A nanobody on a MarR-type protein: the interface, residue by residue

Target, an HTH marR-type domain-containing protein from Myxococcota (the sequence may be one domain of it): MSSRPDAAESLGPALAFLERLWALNHALEQLSGQMAKRLGVTAQQRLIIRCVGKFPGVPAGQLASLLHLDPGTISASLARLEAKGLIERKRDQKDQRRTWLGLTDAGRALDCSTPGTVECAVEALLAGTHVSDIEATARVLSSLRAHLEQQLEP

Binder, a nanobody, as it stands at the outset: QVKLQESGGGLVQPGESLTLSCAVSVRGFLLETMGWYRQAPGKQREMVASINFQGSTKYLDSVKGRFTVSRDNTKNTVKLQMNSLKPEDTAIYYCNAVAYSLSTKYDYWGQGTQVTVSS

Backbone model:
Amino acid sequence: MSSRPDAAESLGPALAFLERLWALNHALEQLSGQMAKRLGVTAQQRLIIRCVGKFPGVPAGQLASLLHLDPGTISASLARLEAKGLIERKRDQKDQRRTWLGLTDAGRALDCSTPGTVECAVEALLAGTHVSDIEATARVLSSLRAHLEQQLEP
Amino acid sequence: QVKLQESGGGLVQPGESLTLSCAVSVRGFLLETMGWYRQAPGKQREMVASINFQGSTKYLDSVKGRFTVSRDNTKNTVKLQMNSLKPEDTAIYYCNAVAYSLSTKYDYWGQGTQVTVSS
């Protein structure tokens, strides 16, 4: 009898689901801000560093596609990382009009498993979670993205 | 989702040239390798040419010097310039893309375009 939820006063399943998404987004934003203070990079900036490290020479447009970022957002993030000395742009020797993204030595120092990051929290979650739950969660998140995109005007 | 659209096939005479093009519509993926495979009637599908995002290429021995693969990483297109075509080049040509999401690798295939070199 004691801990019965207020089901009659609940906001219904859709709004309850949204509350969980907002709480998750808030936690991501808080940790990203802490990472910026402690590590010098936000969660998004670190993810960019990890992707450039995995795919040396990746063009910025493909990086934007991979990370689901608008061209302006990726351009601003790359400019900030370059200003921090974490990435560099090099001209393609075969085609001087193309530039290649690479990590500097300082950027490579951040391209590793690091405590206090969003990635570290996700690694801990995955290590303690059944594969079936991970797969079901991935399916639900993918389905939600599709439903949201269906609501977008062309 | 990755969608591939081939164009440029057709019927030609021996010694003529064709350019195949494949536009890859993609969001959420890095296109690591793009290329072309072909399948002649009664034969197994074979790799013709491939190119990675850094510009490194590979070619089937029988087409080296005649075919050139190129890609445009801004438009996400891959092209196959086919020169000095021979009857043995007659096949359905398939666009292929090796795409990565953050951790998962996928192979995507086009529907194929017919190239016929008359005998």
């Amino acid at each position: 009898m004691s801990s019965r939820p207020d089901a009659a006063e609940s906001l219904g399943p859709a709004l309850a689901f949204l509350e969980r998404l907002w709480a998750l987004n808030h936690a991501l934003e808080q940790l990203s801000g802490q990472m910026a203070k402690r590590l010098g990079v936000t969660a998004q900036q670190r993810l960019i560093i990890r992707c450039v490290g995995k795919f040396p020479g990746v063009p910025a447009g493909q990086l934007a596609s991979l990370l689901h970022l608008d061209p302006g957002t990726i351009s601003a993030s790359l400019a900030r990382l370059e200003a921090k000395g974490l990435i560099e742009r090099k001209r393609d020797q075969k085609d001087q009009r193309r530039t290649w993204l690479g990590l500097t030595d300082a950027g490579r120092a951040l391209d590793c498993s690091t405590p206090g990051t969003v990635e570290c929290a996700v690694e801990a979650l995955l290590a303690g979670t059944h594969v079936s739950d991970i797969e079901a969660t991935a399916r639900v998140l993918s389905s939600l993205r599709a439903h949201l995109e269906q609501q977008l005007e062309p | 989702q990755v969608k591939l659209q081939e164009s440029g096939g057709g019927l030609v005479q021996p010694g003529e040239s064709l350019t195949l093009s494949c536009a890859v519509s993609v969001r959420g993926f890095l296109l690591e390798t793009m290329g072309w495979y072909r399948q002649a009637p009664g034969k197994q599908r074979e790799m013709v040419a491939s190119i990675n995002f850094q510009g490194s290429t590979k070619y089937l021995d029988s087409v080296k010097g005649r075919f050139t693969v190129s890609r445009d990483n801004t438009k996400n297109t891959v092209k196959l310039q086919m020169n000095s075509l021979k009857p043995e080049d007659t096949a359905i040509y398939y666009c292929n893309a090796v795409a990565y999401s953050l951790s998962t690798k996928y192979d995507y295939w086009g529907q194929g375009t017919q190239v016929t070199v008359s005998s």

Residues are numbered sequentially along each chain shown, not by an antibody scheme. MarR-type proteins are typically transcription regulators that bind DNA through a winged helix-turn-helix fold. Every structure and every binding effect described here is computed, not measured, and whether any of these designs binds in reality is unknown.

The nanobody sits on a loop of the target, Phe55 to Pro59, and on the helical stretch beside it that carries Gln62, Ser65, Leu66 and Leu67. In CDR1, binder Gly28 and Phe29 make backbone hydrogen bonds to target Ser65, Leu30 lies against Phe55, Val58 and Leu66, and the backbone of Leu31 hydrogen-bonds to Gln62. In CDR2, Phe53 covers Phe55, Gly57, Val58 and Pro59, while the side chain of Gln54 hydrogen-bonds to the backbone of Pro56. Framework residue Asn73 reaches Pro59 and Gln62. In CDR3, Tyr100 meets Phe55, and Leu102 meets Leu66 and Leu67. This design is the first baseline.

The first variant is Y106E, late in CDR3. Binder Tyr106 has no steady contact with the target, and the change swaps a large aromatic side chain for a negatively charged one. Binding is evaluated for Y106E, which is predicted to help, so the variant becomes the baseline. Glu106 has no steady contact with the target either, so the modelled interface does not explain the gain.

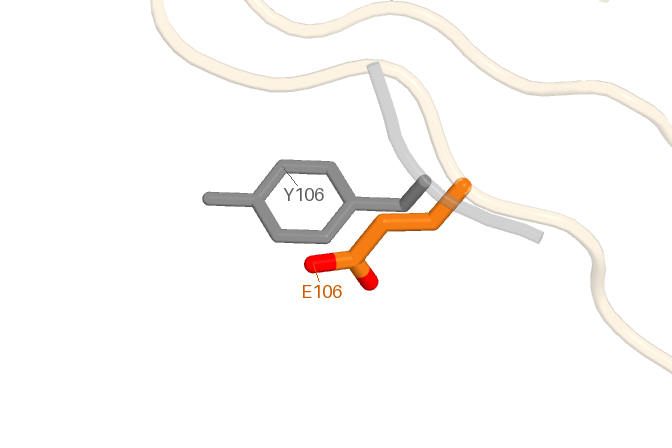
Y106E in the binder, with the old side chain in gray and the new one in orange; target residues would be blue, but none is close enough to be drawn. In every panel, a dashed line is a polar contact in that particular model; some don't hold up in repeat predictions, and the text doesn't count them.

Consider F29H/Y100W. Binder Phe29 holds target Ser65 through its backbone, and Tyr100 rests on Phe55; one change brings in a polar ring, the other a larger aromatic one. Relative to the baseline, the predicted affinity is raised, and both changes are carried forward. His29 keeps the backbone hydrogen bond to Ser65. Trp100 still covers Phe55 and now also lies along Lys54, while binder Asn76 gains a hydrogen bond to Gln62. The broader surface of tryptophan is a likely contributor, though the two changes are not separated.

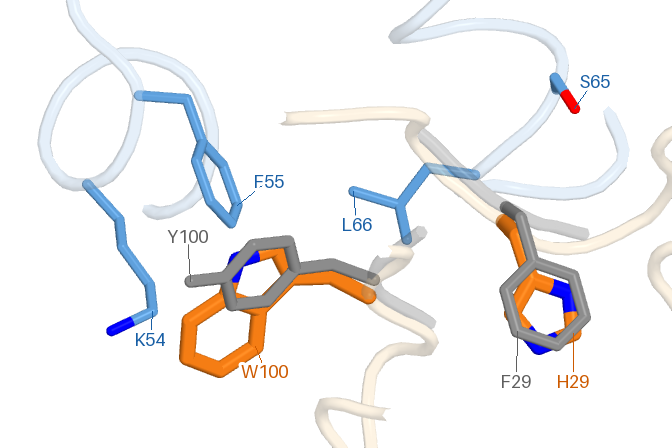
F29H and Y100W in the binder, beside target residues Lys54, Phe55, Ser65 and Leu66.

The next variant, R27W/L30F, places two aromatic residues in CDR1. Binder Arg27 forms a salt bridge with target Glu149, and Leu30 lies against Phe55, Val58 and Leu66. For R27W/L30F, predicted binding deteriorates sharply relative to the baseline, which stays in place. Trp27 now contacts His68, including by a hydrogen bond, and Arg145. Phe30 keeps the old contacts of Leu30 and adds Gln62, while binder Phe53 trades Pro59 for Pro56. Losing the charge pair with Glu149 may be part of the cost, but the share of each change is unknown.

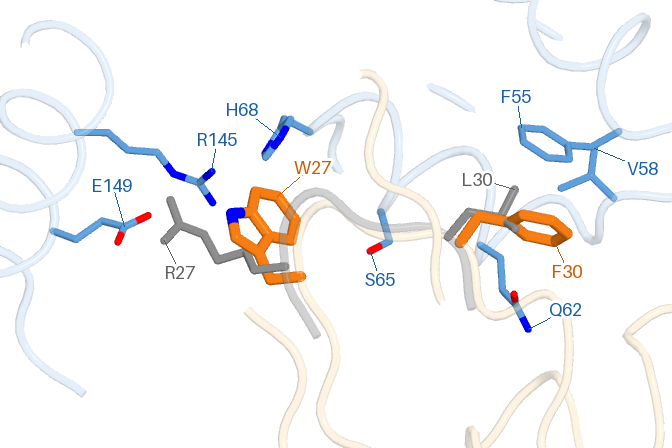
R27W and L30F in the binder, among target residues Phe55, Val58, Gln62, Ser65, His68, Arg145 and Glu149.

L30P/L102T alters both greasy contacts with target Leu66. Binder Leu30 also touches Phe55 and Val58, and Leu102 also touches Leu67. Proline is rigid, and threonine is smaller and more polar than leucine. L30P/L102T in the binder is predicted to be much poorer than the baseline, and neither change is kept. The model no longer places the binder reliably, so no new contacts can be read. Weaker cover over the leucines is a plausible reason, shared between the two changes.

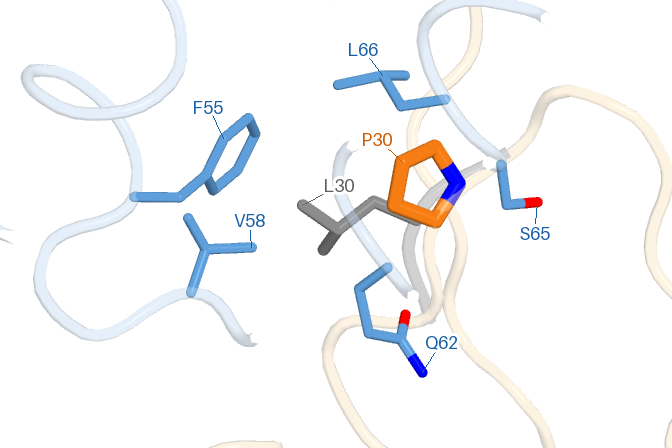
L30P in the binder, laid onto the earlier design's pose, near target residues Phe55, Val58, Gln62, Ser65 and Leu66.

F53L is a single change in CDR2. Binder Phe53 spreads over target Phe55, Gly57, Val58 and Pro59, and leucine is greasy too, but smaller and without a ring. Binding is evaluated for F53L, which is predicted to hurt, and the baseline keeps its phenylalanine. Leu53 still reaches Val58 and Pro59 but leaves Phe55 and Gly57, even as binder Gly28 gains a backbone hydrogen bond to Ser65. The likely reason is the lost aromatic surface.

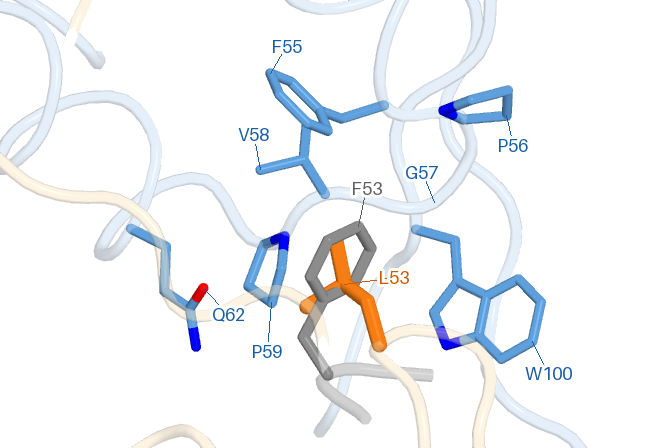
F53L in the binder, over target residues Phe55, Pro56, Gly57, Val58 and Pro59.

Consider L30I/L102F. Binder Leu30 touches target Phe55, Val58 and Leu66, and Leu102 touches Leu66 and Leu67. One change only reshapes a greasy side chain; the other puts in an aromatic ring. Relative to the baseline, the predicted affinity is raised, and both changes are carried forward. Ile30 contacts Phe55, Gln62 and Leu66. Phe102 holds Leu66 and Leu67 and extends to Leu47 and Cys51, while Trp100 now reaches Leu66 and Glu32 reaches Phe55. The hydrogen bonds from the backbone of His29 to Ser65 and from Asn76 to Gln62 disappear. Wider greasy contact probably outweighs them, though the changes are tested only together.

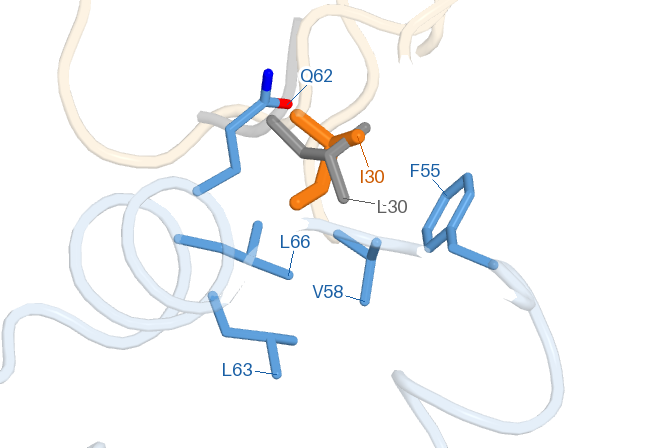
L30I in the binder, facing target residues Phe55, Val58, Gln62, Leu63 and Leu66.

I30W/L31A changes two neighbors in CDR1. Binder Ile30 lies against target Phe55, Gln62 and Leu66, and the backbone of Leu31 hydrogen-bonds to Gln62. The pair puts a much larger side chain beside a much smaller one. For I30W/L31A, predicted binding deteriorates sharply relative to the baseline, which is unchanged. The binder is not placed with any confidence, so the new contacts are unknown. Tryptophan may be too bulky here, but the alanine could be to blame as well.

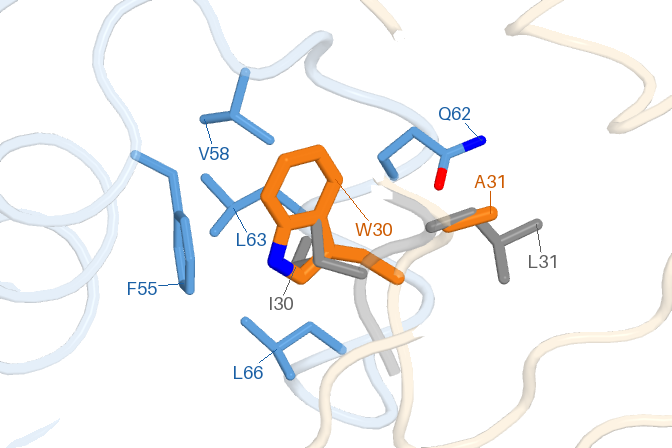
I30W and L31A in the binder, near target residues Phe55, Val58, Gln62, Leu63 and Leu66.

H29F/E32F replaces two polar residues with phenylalanine. Binder His29 only grazes target Gln62, Ser65 and Leu66, and Glu32 lies against Phe55. H29F/E32F in the binder is predicted to be much poorer than the baseline, so histidine and glutamate stay. No dependable placement emerges. Removing the negative charge of Glu32, with target Lys54 in the neighborhood, may matter, but the two changes cannot be told apart.

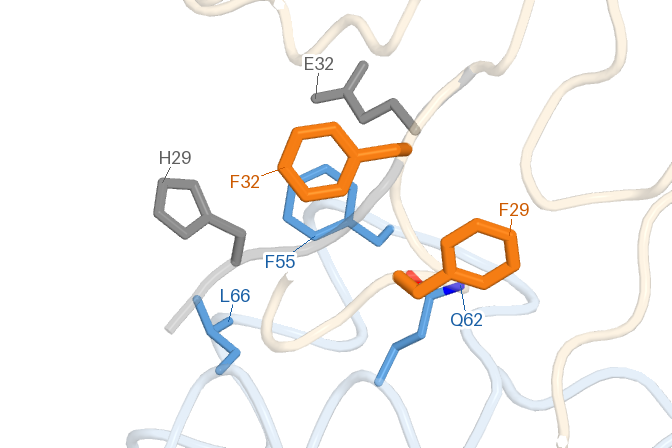
H29F and E32F in the binder, laid onto the earlier design's pose, by target residues Phe55, Gln62 and Leu66.

I30V/W100V trims two contact residues to valine. Binder Ile30 touches target Phe55, Gln62 and Leu66, and Trp100 covers Lys54, Phe55 and Leu66. Binding is evaluated for I30V/W100V, which is predicted to hurt badly; the baseline stands. Val30 contacts Val58 and Leu66, but Val100 keeps only Phe55. Glu32 loses Phe55, while the backbone of His29 regains its hydrogen bond to Ser65. Lost greasy and aromatic surface is the likely reason, with the two positions sharing the blame.

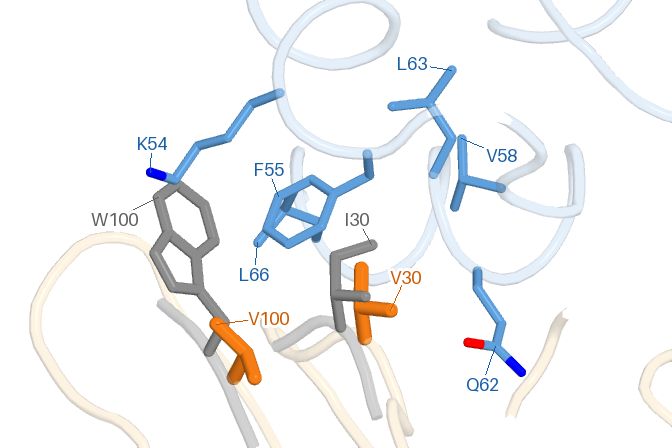
I30V and W100V in the binder, against target residues Lys54, Phe55, Val58, Gln62, Leu63 and Leu66.

Consider G28E/L31I/S56D. Binder Gly28 hydrogen-bonds to target Ser65, backbone to backbone, the backbone of Leu31 does the same for Gln62, and Ser56 has no steady contact. Two of the three changes add a negative charge. Relative to the baseline, the predicted affinity is raised, and all three are carried forward. Glu28 keeps a backbone hydrogen bond to Ser65, touches His68 and forms a salt bridge with Arg145. Ile31 and Asp56 have no steady contact. Elsewhere Glu32 now pairs with Lys54 and the backbone of Asn73 hydrogen-bonds to Gln62, while Phe53 and Asn73 leave Pro59 and Gln54 loses its bond to Pro56. The new charge pairs are the likeliest source of the gain, but no change is isolated.

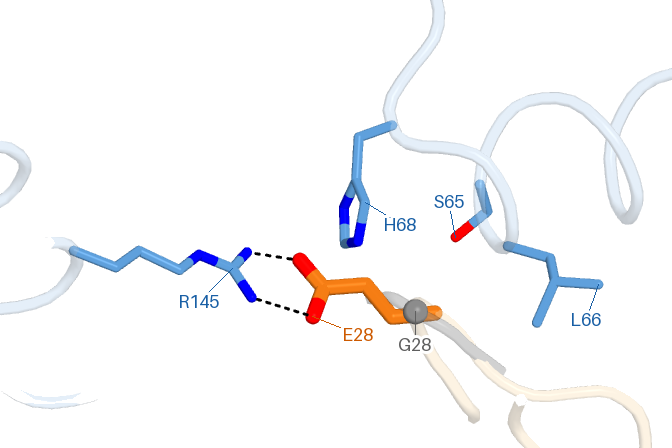
G28E in the binder, close to target residues Ser65, Leu66, His68 and Arg145.

I30L reverses one earlier change on its own. Binder Ile30 now rests on target Phe55 and Leu66, and leucine has the same size and greasiness in a different shape. For I30L, predicted binding deteriorates sharply relative to the baseline, which keeps isoleucine. Leu30 touches Phe55, Val58, Gln62 and Leu66, more of the target than before, and Gln54 and Asn73 recover contacts with Pro56 and Pro59. The salt bridge between Glu32 and Lys54 is lost, which may count, but the contacts do not fully explain so large a drop.

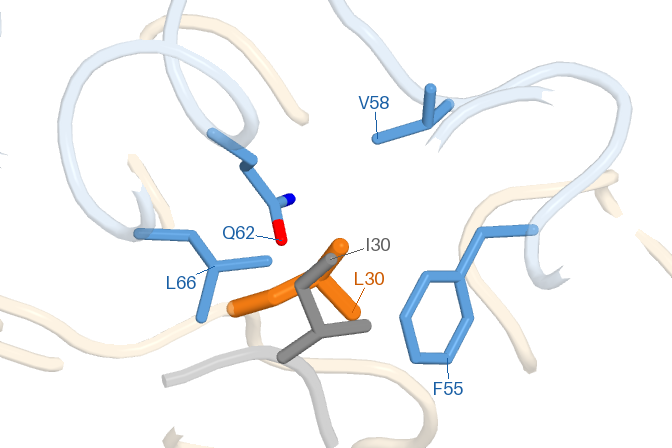
I30L in the binder, facing target residues Phe55, Val58, Gln62 and Leu66.

I30V/W100R pairs a smaller greasy residue with a positively charged one. Binder Ile30 touches target Phe55 and Leu66; Trp100 covers Lys54, Phe55 and Leu66. I30V/W100R in the binder is predicted to be much poorer than the baseline, and neither change is kept. Val30 contacts Phe55, Val58 and Leu66. Arg100 still touches Phe55, but its charge sits close to that of Lys54, and the salt bridge from Glu32 to Lys54 is gone. Repulsion between like charges is a probable factor, though valine may contribute.

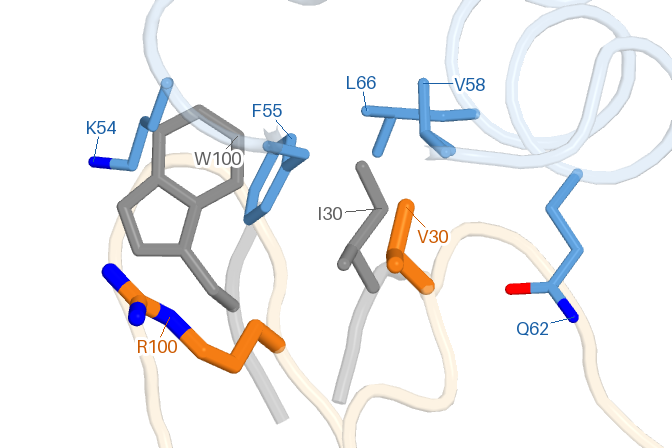
I30V and W100R in the binder, by target residues Lys54, Phe55, Val58, Gln62 and Leu66.

E28W/I30F/F102I alters three contact residues together. Binder Glu28 pairs with target Arg145, touches His68 and hydrogen-bonds to Ser65 through its backbone; Ile30 meets Phe55 and Leu66; Phe102 covers Leu47, Cys51, Leu66 and Leu67. Binding is evaluated for E28W/I30F/F102I, which is predicted to hurt badly, so the baseline holds. The placement of the binder is not reliable. Loss of the charge opposite Arg145 is one possible reason among several.

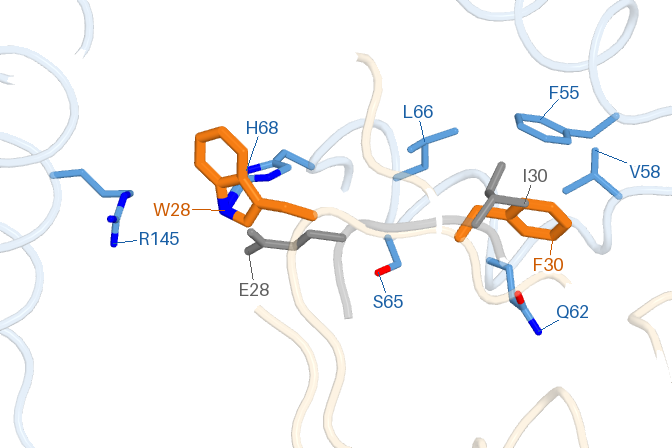
E28W and I30F in the binder, among target residues Phe55, Val58, Gln62, Ser65, Leu66, His68 and Arg145.

Consider S101F, a single change in CDR3. Binder Ser101 makes only slight contact with target Leu66, and it sits between Trp100 and Phe102. Relative to the baseline, the predicted affinity is lowered by a large margin, and serine stays. The model gives no trustworthy pose. The likely reason is size: a bulky ring may not fit where a small side chain sits between two large ones.

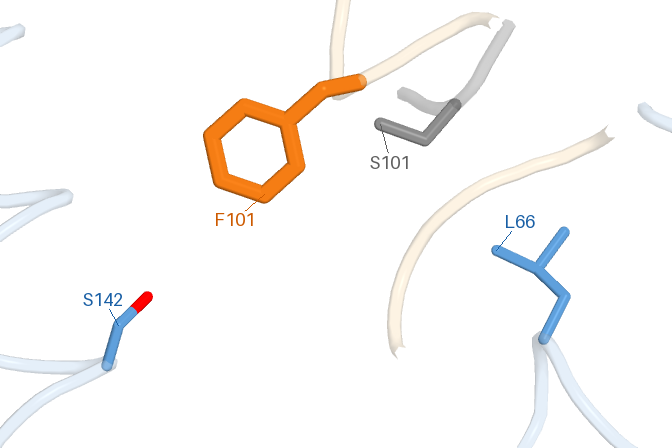
S101F in the binder, near target residues Leu66 and Ser142.

W100R is now tried alone. Binder Trp100 covers target Lys54, Phe55 and Leu66, and arginine replaces its aromatic surface with a positive charge. For W100R, predicted binding deteriorates sharply relative to the baseline, which keeps tryptophan. Arg100 touches only Phe55. Glu32 loses its salt bridge with Lys54, although the backbone of Ile31 regains Gln62 and Gln54 regains the backbone of Pro56. A positive charge is probably a poor neighbor for Lys54, and here no second change shares the blame.

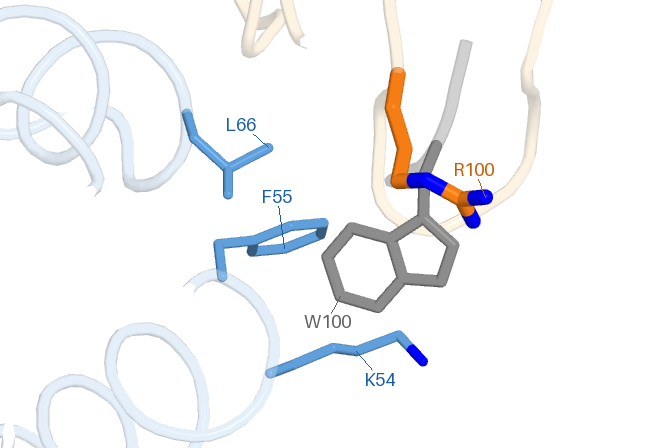
W100R in the binder, against target residues Lys54, Phe55 and Leu66.

F53H/F102L replaces two phenylalanines. Binder Phe53 touches target Phe55 and Val58, and Phe102 covers Leu47, Cys51, Leu66 and Leu67. F53H/F102L in the binder is predicted to be much poorer than the baseline, and both phenylalanines remain. His53 keeps Phe55 and hydrogen-bonds to the backbone of Pro56, but leaves Val58. Leu102 keeps only Leu66, and Glu32 loses both Lys54 and Phe55. Reduced greasy contact is the likely reason, not divisible between the two.

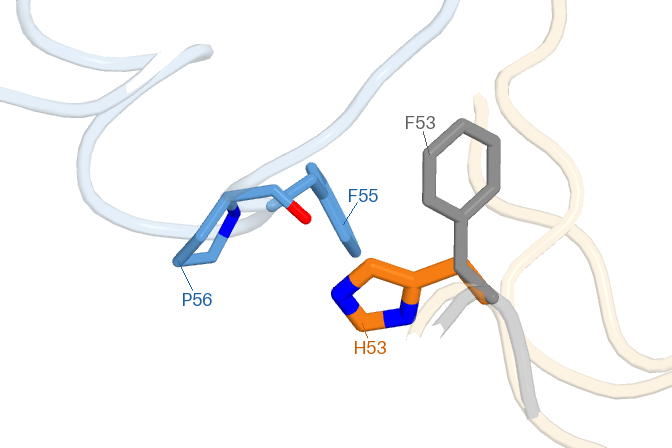
F53H in the binder, with the old binder laid onto the new pose, at target residues Phe55 and Pro56.

I30Y/F53M changes the greasy contacts of CDR1 and CDR2 together. Binder Ile30 meets target Phe55 and Leu66, and Phe53 meets Phe55 and Val58. Binding is evaluated for I30Y/F53M, which is predicted to hurt badly, and the baseline stays. The binder has no dependable placement. Tyrosine is larger and more polar than isoleucine, and methionine lacks a ring; either could be responsible.

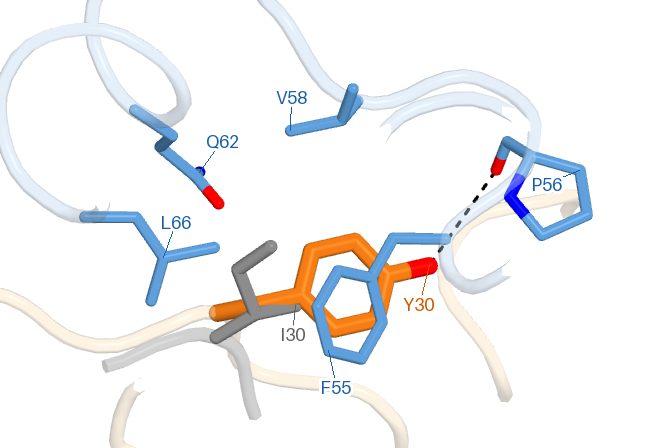
I30Y in the binder, near target residues Phe55, Pro56, Val58, Gln62 and Leu66.

The best design is therefore the baseline set by G28E/L31I/S56D, which also carries Y106E, F29H/Y100W and L30I/L102F. It is predicted to bind far better than the starting nanobody, with a confidently modelled interface.

Best design: QVKLQESGGGLVQPGESLTLSCAVSVREHIIETMGWYRQAPGKQREMVASINFQGDTKYLDSVKGRFTVSRDNTKNTVKLQMNSLKPEDTAIYYCNAVAWSFSTKEDYWGQGTQVTVSS

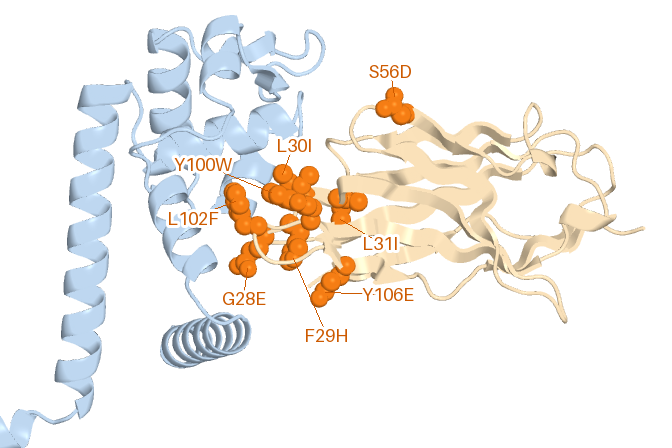
The whole complex, target in pale blue and binder in pale orange, with the side chains that differ from the start as orange spheres.

What this target wants from a binder, as far as the predictions go, is a greasy, largely aromatic core edged with negative charge. Position 100 favors tryptophan over Phe55, Leu66 and Lys54; arginine fares badly there even alone. Position 53 favors phenylalanine, since leucine alone is predicted to be worse. Position 102 appears to favor phenylalanine over the Leu47, Cys51, Leu66 and Leu67 patch, though it is never tested by itself. Position 30 favors isoleucine: leucine alone costs a great deal, and the valine, proline and aromatic replacements all fail in company with other changes.

Around that core, the predictions favor glutamate at position 28, facing Arg145, and at position 32, facing Lys54, though neither is isolated. Position 101 is best left small. Glutamate at position 106 helps without touching the target, a reminder that contacts do not account for everything. The things to avoid are positive charge near Lys54, extra bulk at position 101, and the loss of aromatic surface at positions 53 and 100.